Interviewer: The target is a DUF6894 domain-containing protein from Bradyrhizobium sp. LMTR 3: MPRYYFDLCENNELAVDEEGLELPNMRAVQIEAARSLVDIARHAVWTGAETILGHQMSIQVRDGSGPVLQAKFTFELEKHRQ

The starting nanobody, numbered sequentially, is: QVQLQESGGGLVQPGGSLRLSCAASGRLENIYLVSWFRQAPGKEREFVAVAFWFVDETFYADSVQGRFTVSRDDAKNTVYLQMNSLKPEDTAVYYCAIRQMDPGFKRKTYWGQGTQVTVSA

This is the structural model for those sequences.
């Protein structure tokens, strides 16, 4: 079963997924990439990390042959009042 | 930390059924991935199933598709593996695993200690 690695790219920093995860098909890979992005965004907001405000977060997925897909999340706040 | 405890394994005849439980405790997040793996003596660990709580989707290895079903009880933080139409080839130690984001943006997979399933021919 193929093993996929879900690297986190945030503020020009790369957190390498050294463990990886065995997944049976590309649909499962896409879901895991999306879940990882949501999970990272939740933790960023919960901890008050500045990395979520006006920034991009991405999950870069690779396998033994190289890049497979990328999922991006961008969060922006626009104040309309003081 | 997350701690996992499998249970429900045992000895069963071919064609029989078992339900495995994976009880999770500790600092469990709301959006985690749950997997089931198995390992027979002298063989490599084999993927069985993966469940995505967030989108309510589950994927199975071809060898168990249609016979095994993953379910959950959110109130108990417990995941189940219902195994039907069991075959001698299903004999293995079964492990559950949870993957989540811990504090500090650390992705970790937590493993249970396993439960033995034996299908005697």
């Amino acid at each position: 079963m193929p093993r996929y690695y879900f690297d986190l790219c945030e503020n020009n920093e790369l957190a390498v997924d050294e463990e990886g995860l065995e997944l049976p098909n590309m649909r499962a890979v896409q879901i895991e990439a999306a879940r990882s992005l949501v999970d990272i965004a939740r933790h960023a907001v919960w901890t008050g990390a500045e990395t979520i405000l006006g920034h991009q977060m991405s999950i870069q997925v690779r396998d033994g042959s190289g890049p497979v897909l990328q999922a991006k999340f961008t969060f922006e706040l626009e104040k309309h009042r003081q | 930390q997350v701690q996992l405890q499998e249970s429900g394994g045992g000895l069963v005849q071919p064609g029989g059924s078992l339900r495995l439980s994976c009880a999770a405790s500790g600092r469990l997040e709301n959006i985690y991935l749950v997997s089931w793996f198995r390992q027979a003596p002298g063989k490599e660990r084999e993927f069985v199933a993966v469940a995505f709580w967030f989108v309510d989707e589950t994927f199975y290895a071809d060898s168990v598709q249609g016979r095994f079903t993953v379910s959950r009880d959110d109130a108990k933080n417990t995941v189940y593996l219902q195994m039907n139409s069991l075959k001698p080839e299903d004999t293995a130690v079964y492990y559950c695993a949870i993957r989540q984001m811990d504090p500090g943006f650390k992705r970790k997979t937590y493993w249970g200690q396993g439960t033995q399933v034996t299908v005697s021919a």

Designer: All structures and binding outcomes here are computational estimates, not measurements.

Interviewer: Do Glu29Leu and Ile31Thr in CDR1, with Phe52Leu in CDR2, improve, impair or maintain binding?

Designer: They are predicted to impair it severely, leaving no reliable pose. Originally, Glu29 pairs with target Arg42, while binder Ile31 and Phe52 rest against the target's helix. Losing charge and hydrophobic bulk together may be too much.

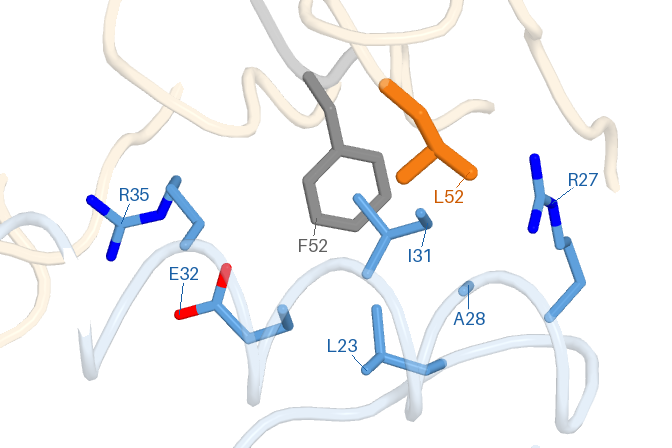
Phe52Leu near target Ala28, Ile31 and Glu32, with the old side chain gray, the new orange and target residues blue. The close-ups each come from a single predicted structure, whose polar contacts are dashed; the description keeps to bonds found in a majority of the models.

Interviewer: Does Tyr32His in CDR1 with Lys108Arg in CDR3 at least match the best design so far?

Designer: It matches in the prediction, but isn't kept. Like the tyrosine, His32 only grazes the target, and Arg108 merely brushes target Glu19.

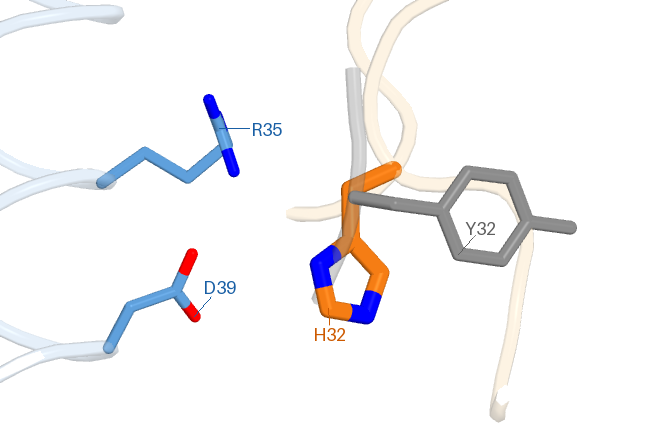
Tyr32His near target Arg35 and Asp39.

Interviewer: Would Phe59Pro in CDR2 with Phe105Tyr in CDR3 bind more strongly or weakly?

Designer: Far more weakly, the prediction says, with no dependable pose. Phe59 originally covers target residues from Pro24 to Ile31, and Phe105 lies against target Ile40, His43 and Ala44. Proline may distort the binder's backbone, though either edit could be responsible.

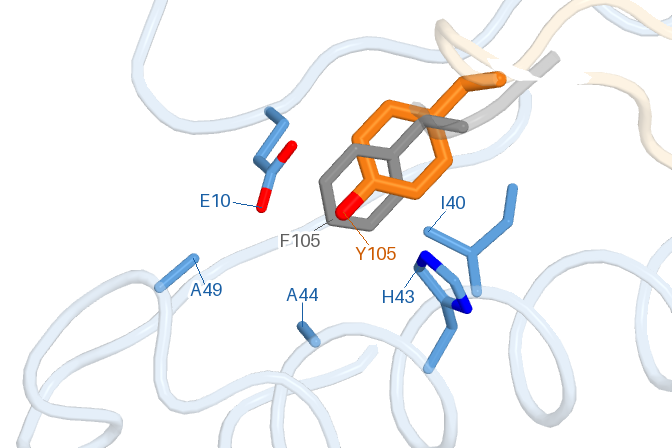
Phe105Tyr near target Ile40, His43 and Ala44.

Interviewer: Does the mutant with Asn30Tyr, Phe52His and Asp102Tyr, one per CDR, bind more tightly?

Designer: No, predicted binding is much weaker and the pose uncertain. Asn30 and Asp102 start with only marginal contact, so I suspect the polar histidine facing target Ala28 and Ile31, although the bulky tyrosines could also interfere.

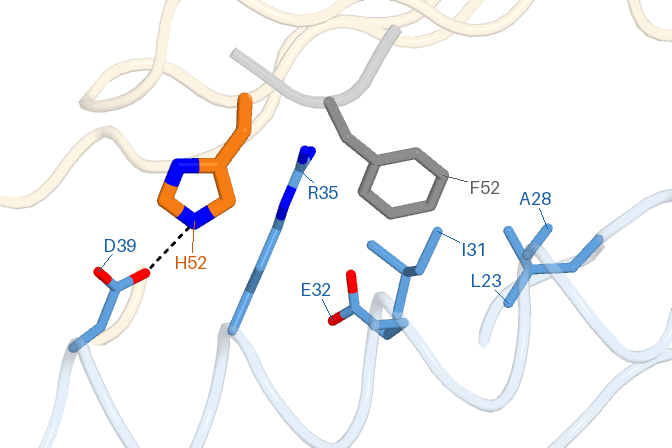
Phe52His near target Ala28, Ile31 and Glu32.

Interviewer: Assume Met101Ile, Phe105Arg and Thr109Ile in CDR3. Is binding predicted to drop?

Designer: Yes. Ile101 lacks methionine's backbone hydrogen bonds to target Asp39 and His43. Arg105 leaves the helix for target Leu8 and Glu10, while Ile109 stays with target Glu19. The new salt bridge to Glu10 apparently cannot replace the lost helix contacts.

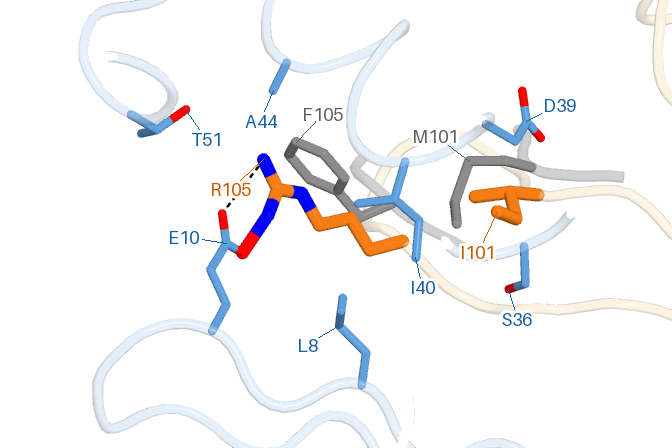
Phe105Arg and Met101Ile near target Glu10, Asp39 and Ile40.

Interviewer: What is your estimate for Ile31Arg in CDR1 with Glu57Gln and Phe59Glu in CDR2?

Designer: They likely impair binding. Arg31 pairs with target Asp39 but approaches the similarly charged target Arg42. Neutral Gln57 loses the salt bridge to target Arg27, and Glu59 hardly reaches the surface that phenylalanine covers.

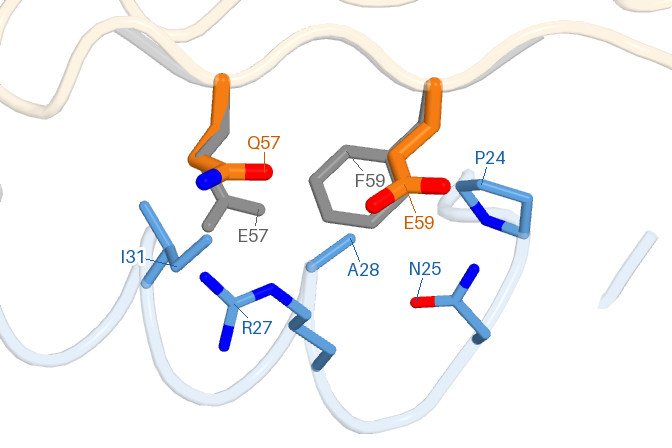
Phe59Glu and Glu57Gln near target Pro24, Arg27 and Ile31.

Interviewer: Do Gln100Met, Arg107Leu and Thr109Asn in CDR3 keep up with the best design so far?

Designer: Yes, they are predicted to be about level, and aren't kept. Position 100 stays peripheral. Leu107 trades hydrogen bonds to the backbone of target Phe6 and Ala15 for packing against target Leu8 and Ser36. Position 109 switches its hydrogen bond from target Glu19 to Gly20.

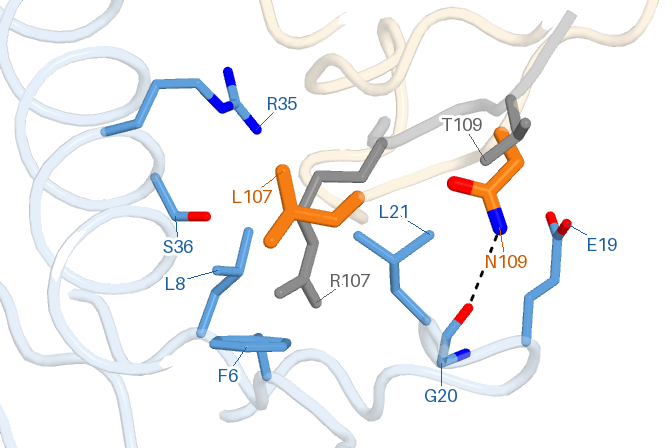
Arg107Leu and Thr109Asn near target Leu8, Gly20 and Ser36.

Interviewer: Stronger or weaker with Asn30Ser, Ile31Val and Leu33Phe in CDR1?

Designer: Weaker, by prediction. Ser30 sits clear of the target, and the shorter Val31 no longer reaches target Val38 and Asp39. Phe33 extends to target Glu32, which loses its salt bridge with binder Arg99, perhaps through crowding.

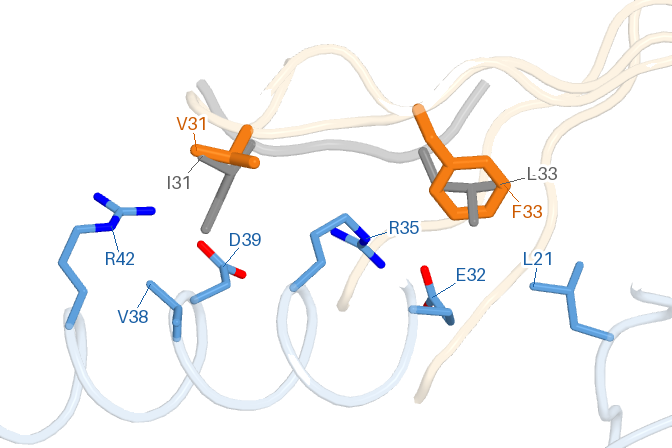
Leu33Phe and Ile31Val near target Leu21, Glu32 and Val38.

Interviewer: Is binding tighter with Phe52Leu in CDR2 plus Phe105Tyr and Arg107Leu in CDR3?

Designer: No, it is computed to be far weaker, without a trustworthy pose. Both helix-facing phenylalanines change as Arg107's hydrogen bonds disappear, so the cause can't be separated.

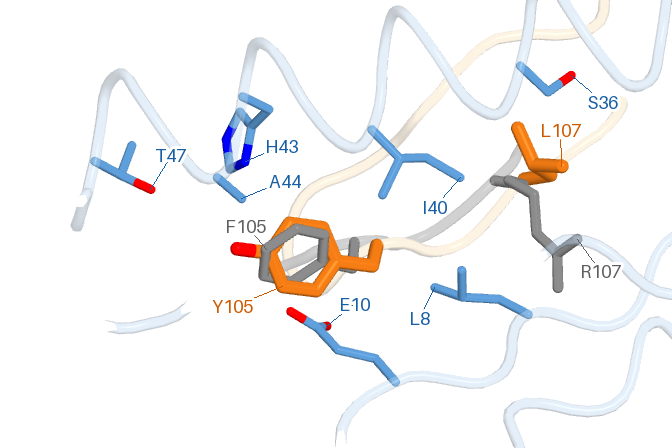
Phe105Tyr and Arg107Leu near target Leu8, Ile40 and His43.

Interviewer: Would Asn30Asp in CDR1 with Phe54Trp in CDR2 lower predicted binding?

Designer: It would. Position 30 stays marginal, while the larger ring moves from target Val38 to Ala34 and Arg35. Binder Glu29 loses its salt bridge and binder Leu33 leaves target Leu21, suggesting a shifted fit.

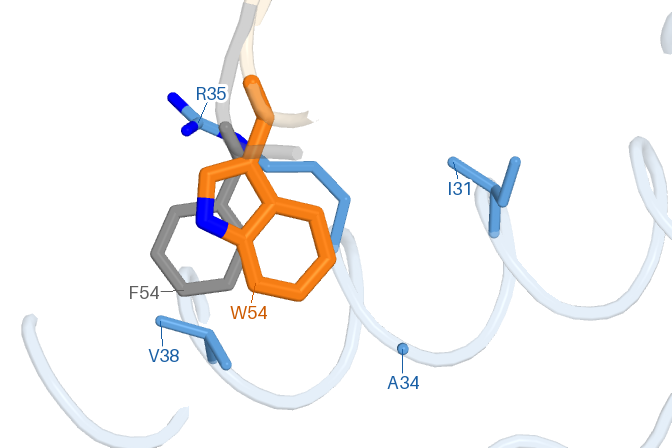
Phe54Trp near target Ala34, Arg35 and Val38.

Interviewer: How do you expect Glu29Val in CDR1, with Phe52Tyr and Phe54Gly in CDR2, to affect binding?

Designer: They likely impair it badly, and no credible pose emerges. Valine cannot form the salt bridge with target Arg42, glycine cannot cover target Val38, and tyrosine brings a hydroxyl to a largely nonpolar patch.

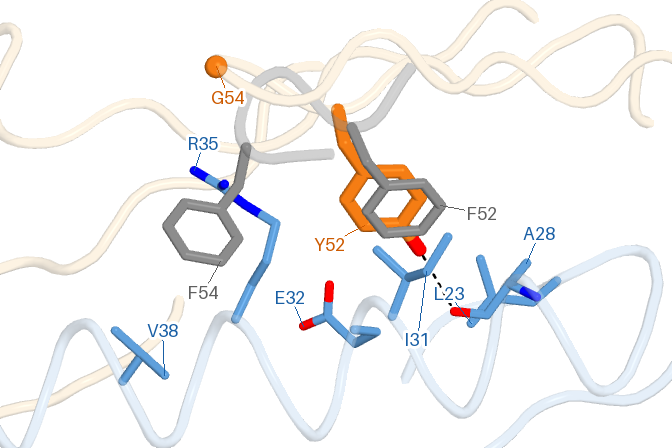
Phe52Tyr and Phe54Gly near target Ala28, Ile31 and Val38.

Interviewer: Do Tyr32His, Arg107Leu and Lys108Arg together reach the level of the best design so far?

Designer: They are predicted to surpass it, and all carry forward. His32 now hydrogen-bonds to target Glu32 and Asp39 and nestles against the helix. Leu107 meets target Leu8, while Arg108 only skims target Glu19. Framework Arg45 gains a salt bridge to target Glu22, though binder Glu29 loses its own. Without Arg107Leu this mutant was level, so leucine helps in this combination, perhaps by letting His32 settle in.

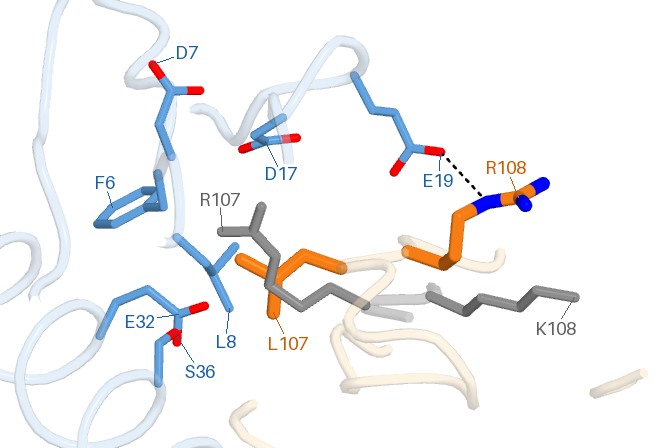
Arg107Leu and Lys108Arg near target Phe6, Leu8 and Glu19.

Interviewer: Would Trp53Leu and Phe59Ile in CDR2, with Gln100Lys and Thr109Asn in CDR3, strengthen or weaken it?

Designer: Strengthen it, in the prediction, making this the best design so far. Ile59 covers a smaller patch, at target Pro24 and Ala28. Asn109 keeps a backbone hydrogen bond to target Glu19 and adds one to the backbone of target Gly20. Positions 53 and 100 make no lasting contact, and no edit can be credited alone.

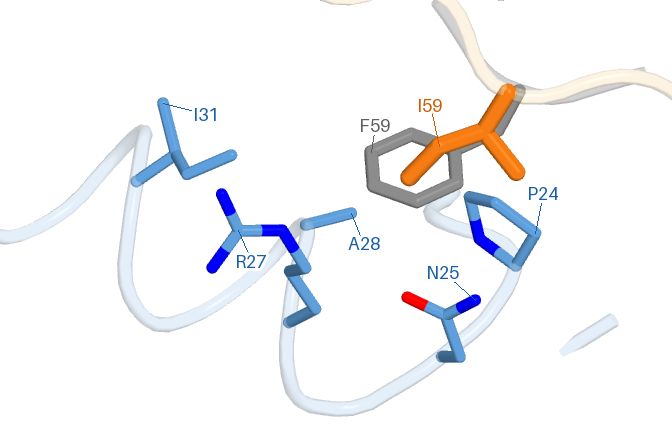
Phe59Ile near target Pro24 and Ala28.

Interviewer: Do Phe52Leu and Thr58Ile in CDR2 give tighter binding than that design?

Designer: Yes, predicted binding is tighter, and both are kept. Leu52 touches target Ala28 and Ile31 just as phenylalanine does, and position 58 stays off the target, so these contacts don't explain the gain. Phe52Leu appeared earlier in much weaker mutants, so its value may depend on the accompanying edits.

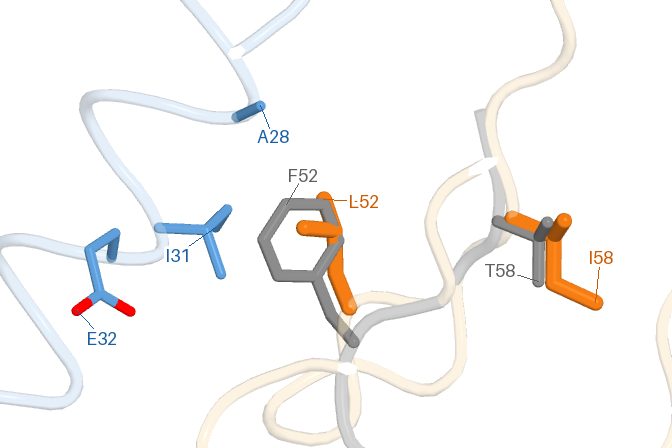
Phe52Leu and Thr58Ile, with target Ala28, Ile31 and Glu32.

Interviewer: Suppose CDR3 gets Met101Lys, Arg108Gln and Asn109His. Does predicted binding fall?

Designer: Yes, steeply. Lys101 retains target Asp39 but loses Ser36 and Ile40. Gln108 gives up the salt bridge that Arg108 by now makes with target Glu19, and His109 replaces hydrogen bonds with simple packing. Together they probably loosen CDR3.

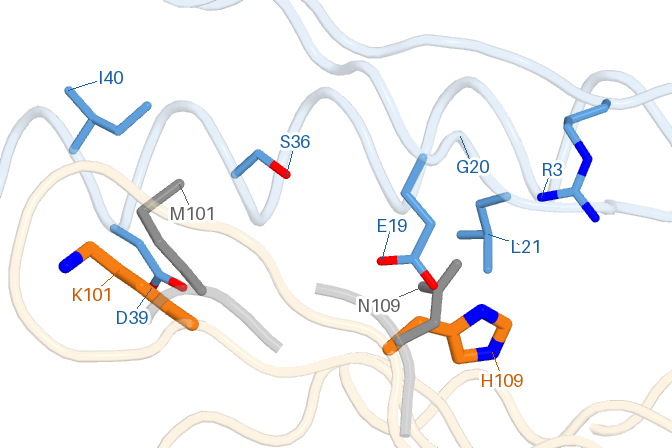
Asn109His and Met101Lys near target Glu19, Gly20 and Asp39.

Interviewer: What do you estimate for Leu28Thr in CDR1, Val55Gly and Ile58Thr in CDR2, and Phe105Tyr in CDR3?

Designer: They likely impair binding. Positions 28 and 58 stay out of contact, and Tyr105 keeps its packing while adding a hydrogen bond to target His43. But Gly55 loses target Ile31 and binder Phe54 leaves target Val38, which may outweigh that bond.

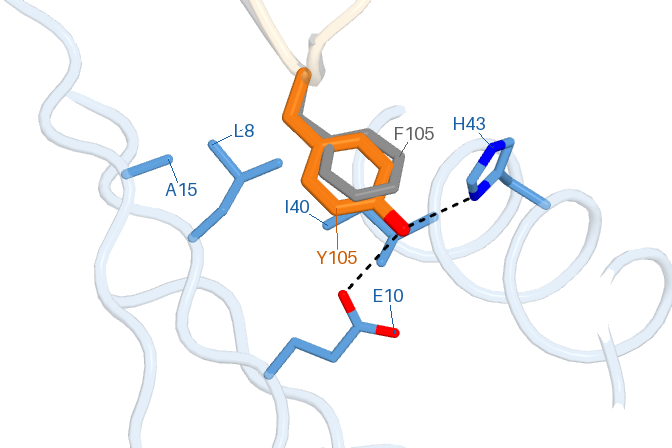
Phe105Tyr near target Leu8, Ile40 and His43.

Interviewer: Does Leu52Phe with Leu107Ile hold up against the best design so far?

Designer: No, it is predicted to fall short. Phe52 touches the same residues as leucine. Ile107, branched nearer its backbone, loses leucine's packing on target Phe6 and Asp17, so shape may matter as much as hydrophobicity.

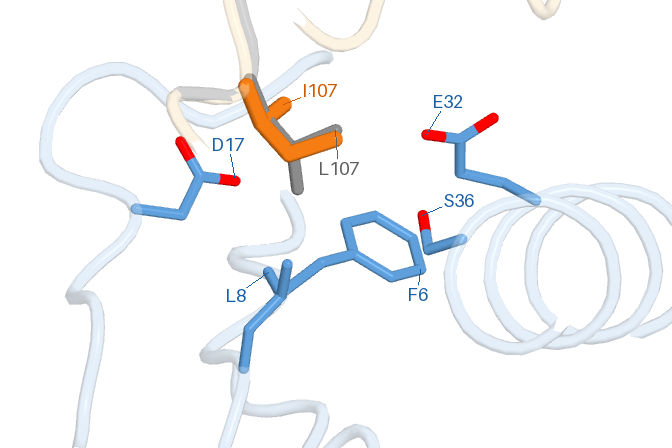
Leu107Ile near target Phe6, Leu8 and Asp17.

Interviewer: Would Val55Gly with Phe105Gly make a stronger or weaker binder?

Designer: A much weaker one is predicted. Gly55 loses target Ile31, and Gly105 abandons target Leu8 and Ile40, scarcely reaching His43. Removing both side chains probably leaves nonpolar target surface uncovered at both ends of the helix.

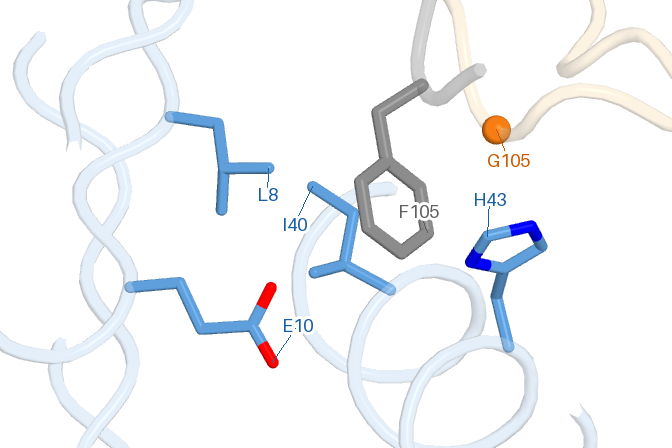
Phe105Gly near target Leu8, Ile40 and His43.

Interviewer: Does Leu52Phe, with Arg99Tyr and Leu107Gln in CDR3, tighten binding?

Designer: No, modelled binding is weaker. Position 52 keeps its partners. Tyr99 still meets target Leu21 but forfeits arginine's salt bridges to target Asp17 and Glu32 and its hydrogen bond to target Gly20. Polar Gln107 loses target Phe6. Either loss could contribute.

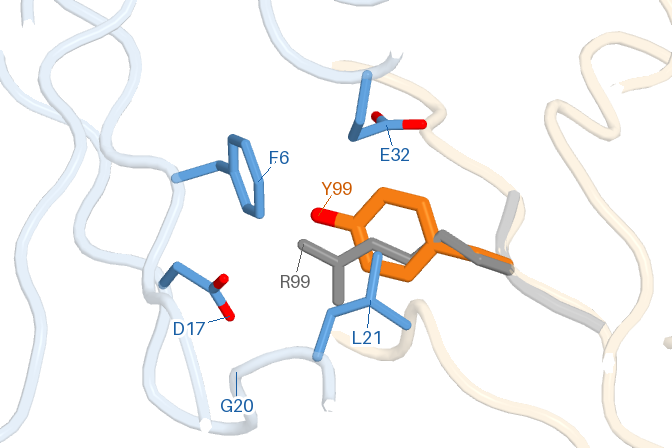
Arg99Tyr near target Asp17, Gly20, Leu21 and Glu32.

Interviewer: Which design is best overall?

Designer: The one carrying Tyr32His, Phe52Leu, Trp53Leu, Thr58Ile, Phe59Ile, Gln100Lys, Arg107Leu, Lys108Arg and Thr109Asn. It has a confidently modelled interface and is predicted to bind far better than the start: QVQLQESGGGLVQPGGSLRLSCAASGRLENIHLVSWFRQAPGKEREFVAVALLFVDEIIYADSVQGRFTVSRDDAKNTVYLQMNSLKPEDTAVYYCAIRKMDPGFKLRNYWGQGTQVTVSA

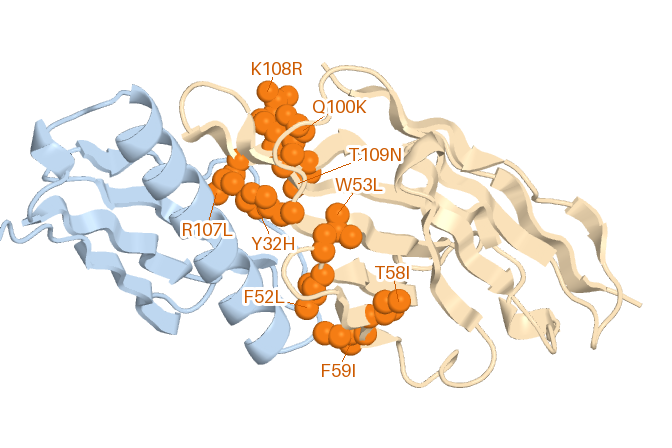
The final complex, with the target pale blue, the binder pale orange and side chains that differ from the start as orange spheres.

Interviewer: What does this target want from a binder?

Designer: The predictions favor hydrophobic cover along its helix. Binder Leu52, Phe54, Val55 and Ile59 cover the stretch from target Pro24 to Val38, Met101 and Phe105 cover target Ile40, and Leu107 sits against target Phe6.

They also favor positive charges and hydrogen-bond donors facing the target's acidic residues: binder Arg99 at target Asp17 and Glu32, His32 at target Glu32 and Asp39, Arg45 at target Glu22, and Arg108 and Asn109 at the target's Glu19–Gly20 loop. Binder Glu57 supplies the opposite charge for target Arg27.

They disfavor mutants with glycine at the packing positions, charges at binder positions 59, 101 or 105, or no arginine at 99. Since the edits come in groups, these preferences are inferences, and an edit that looks neutral in one combination may help in another.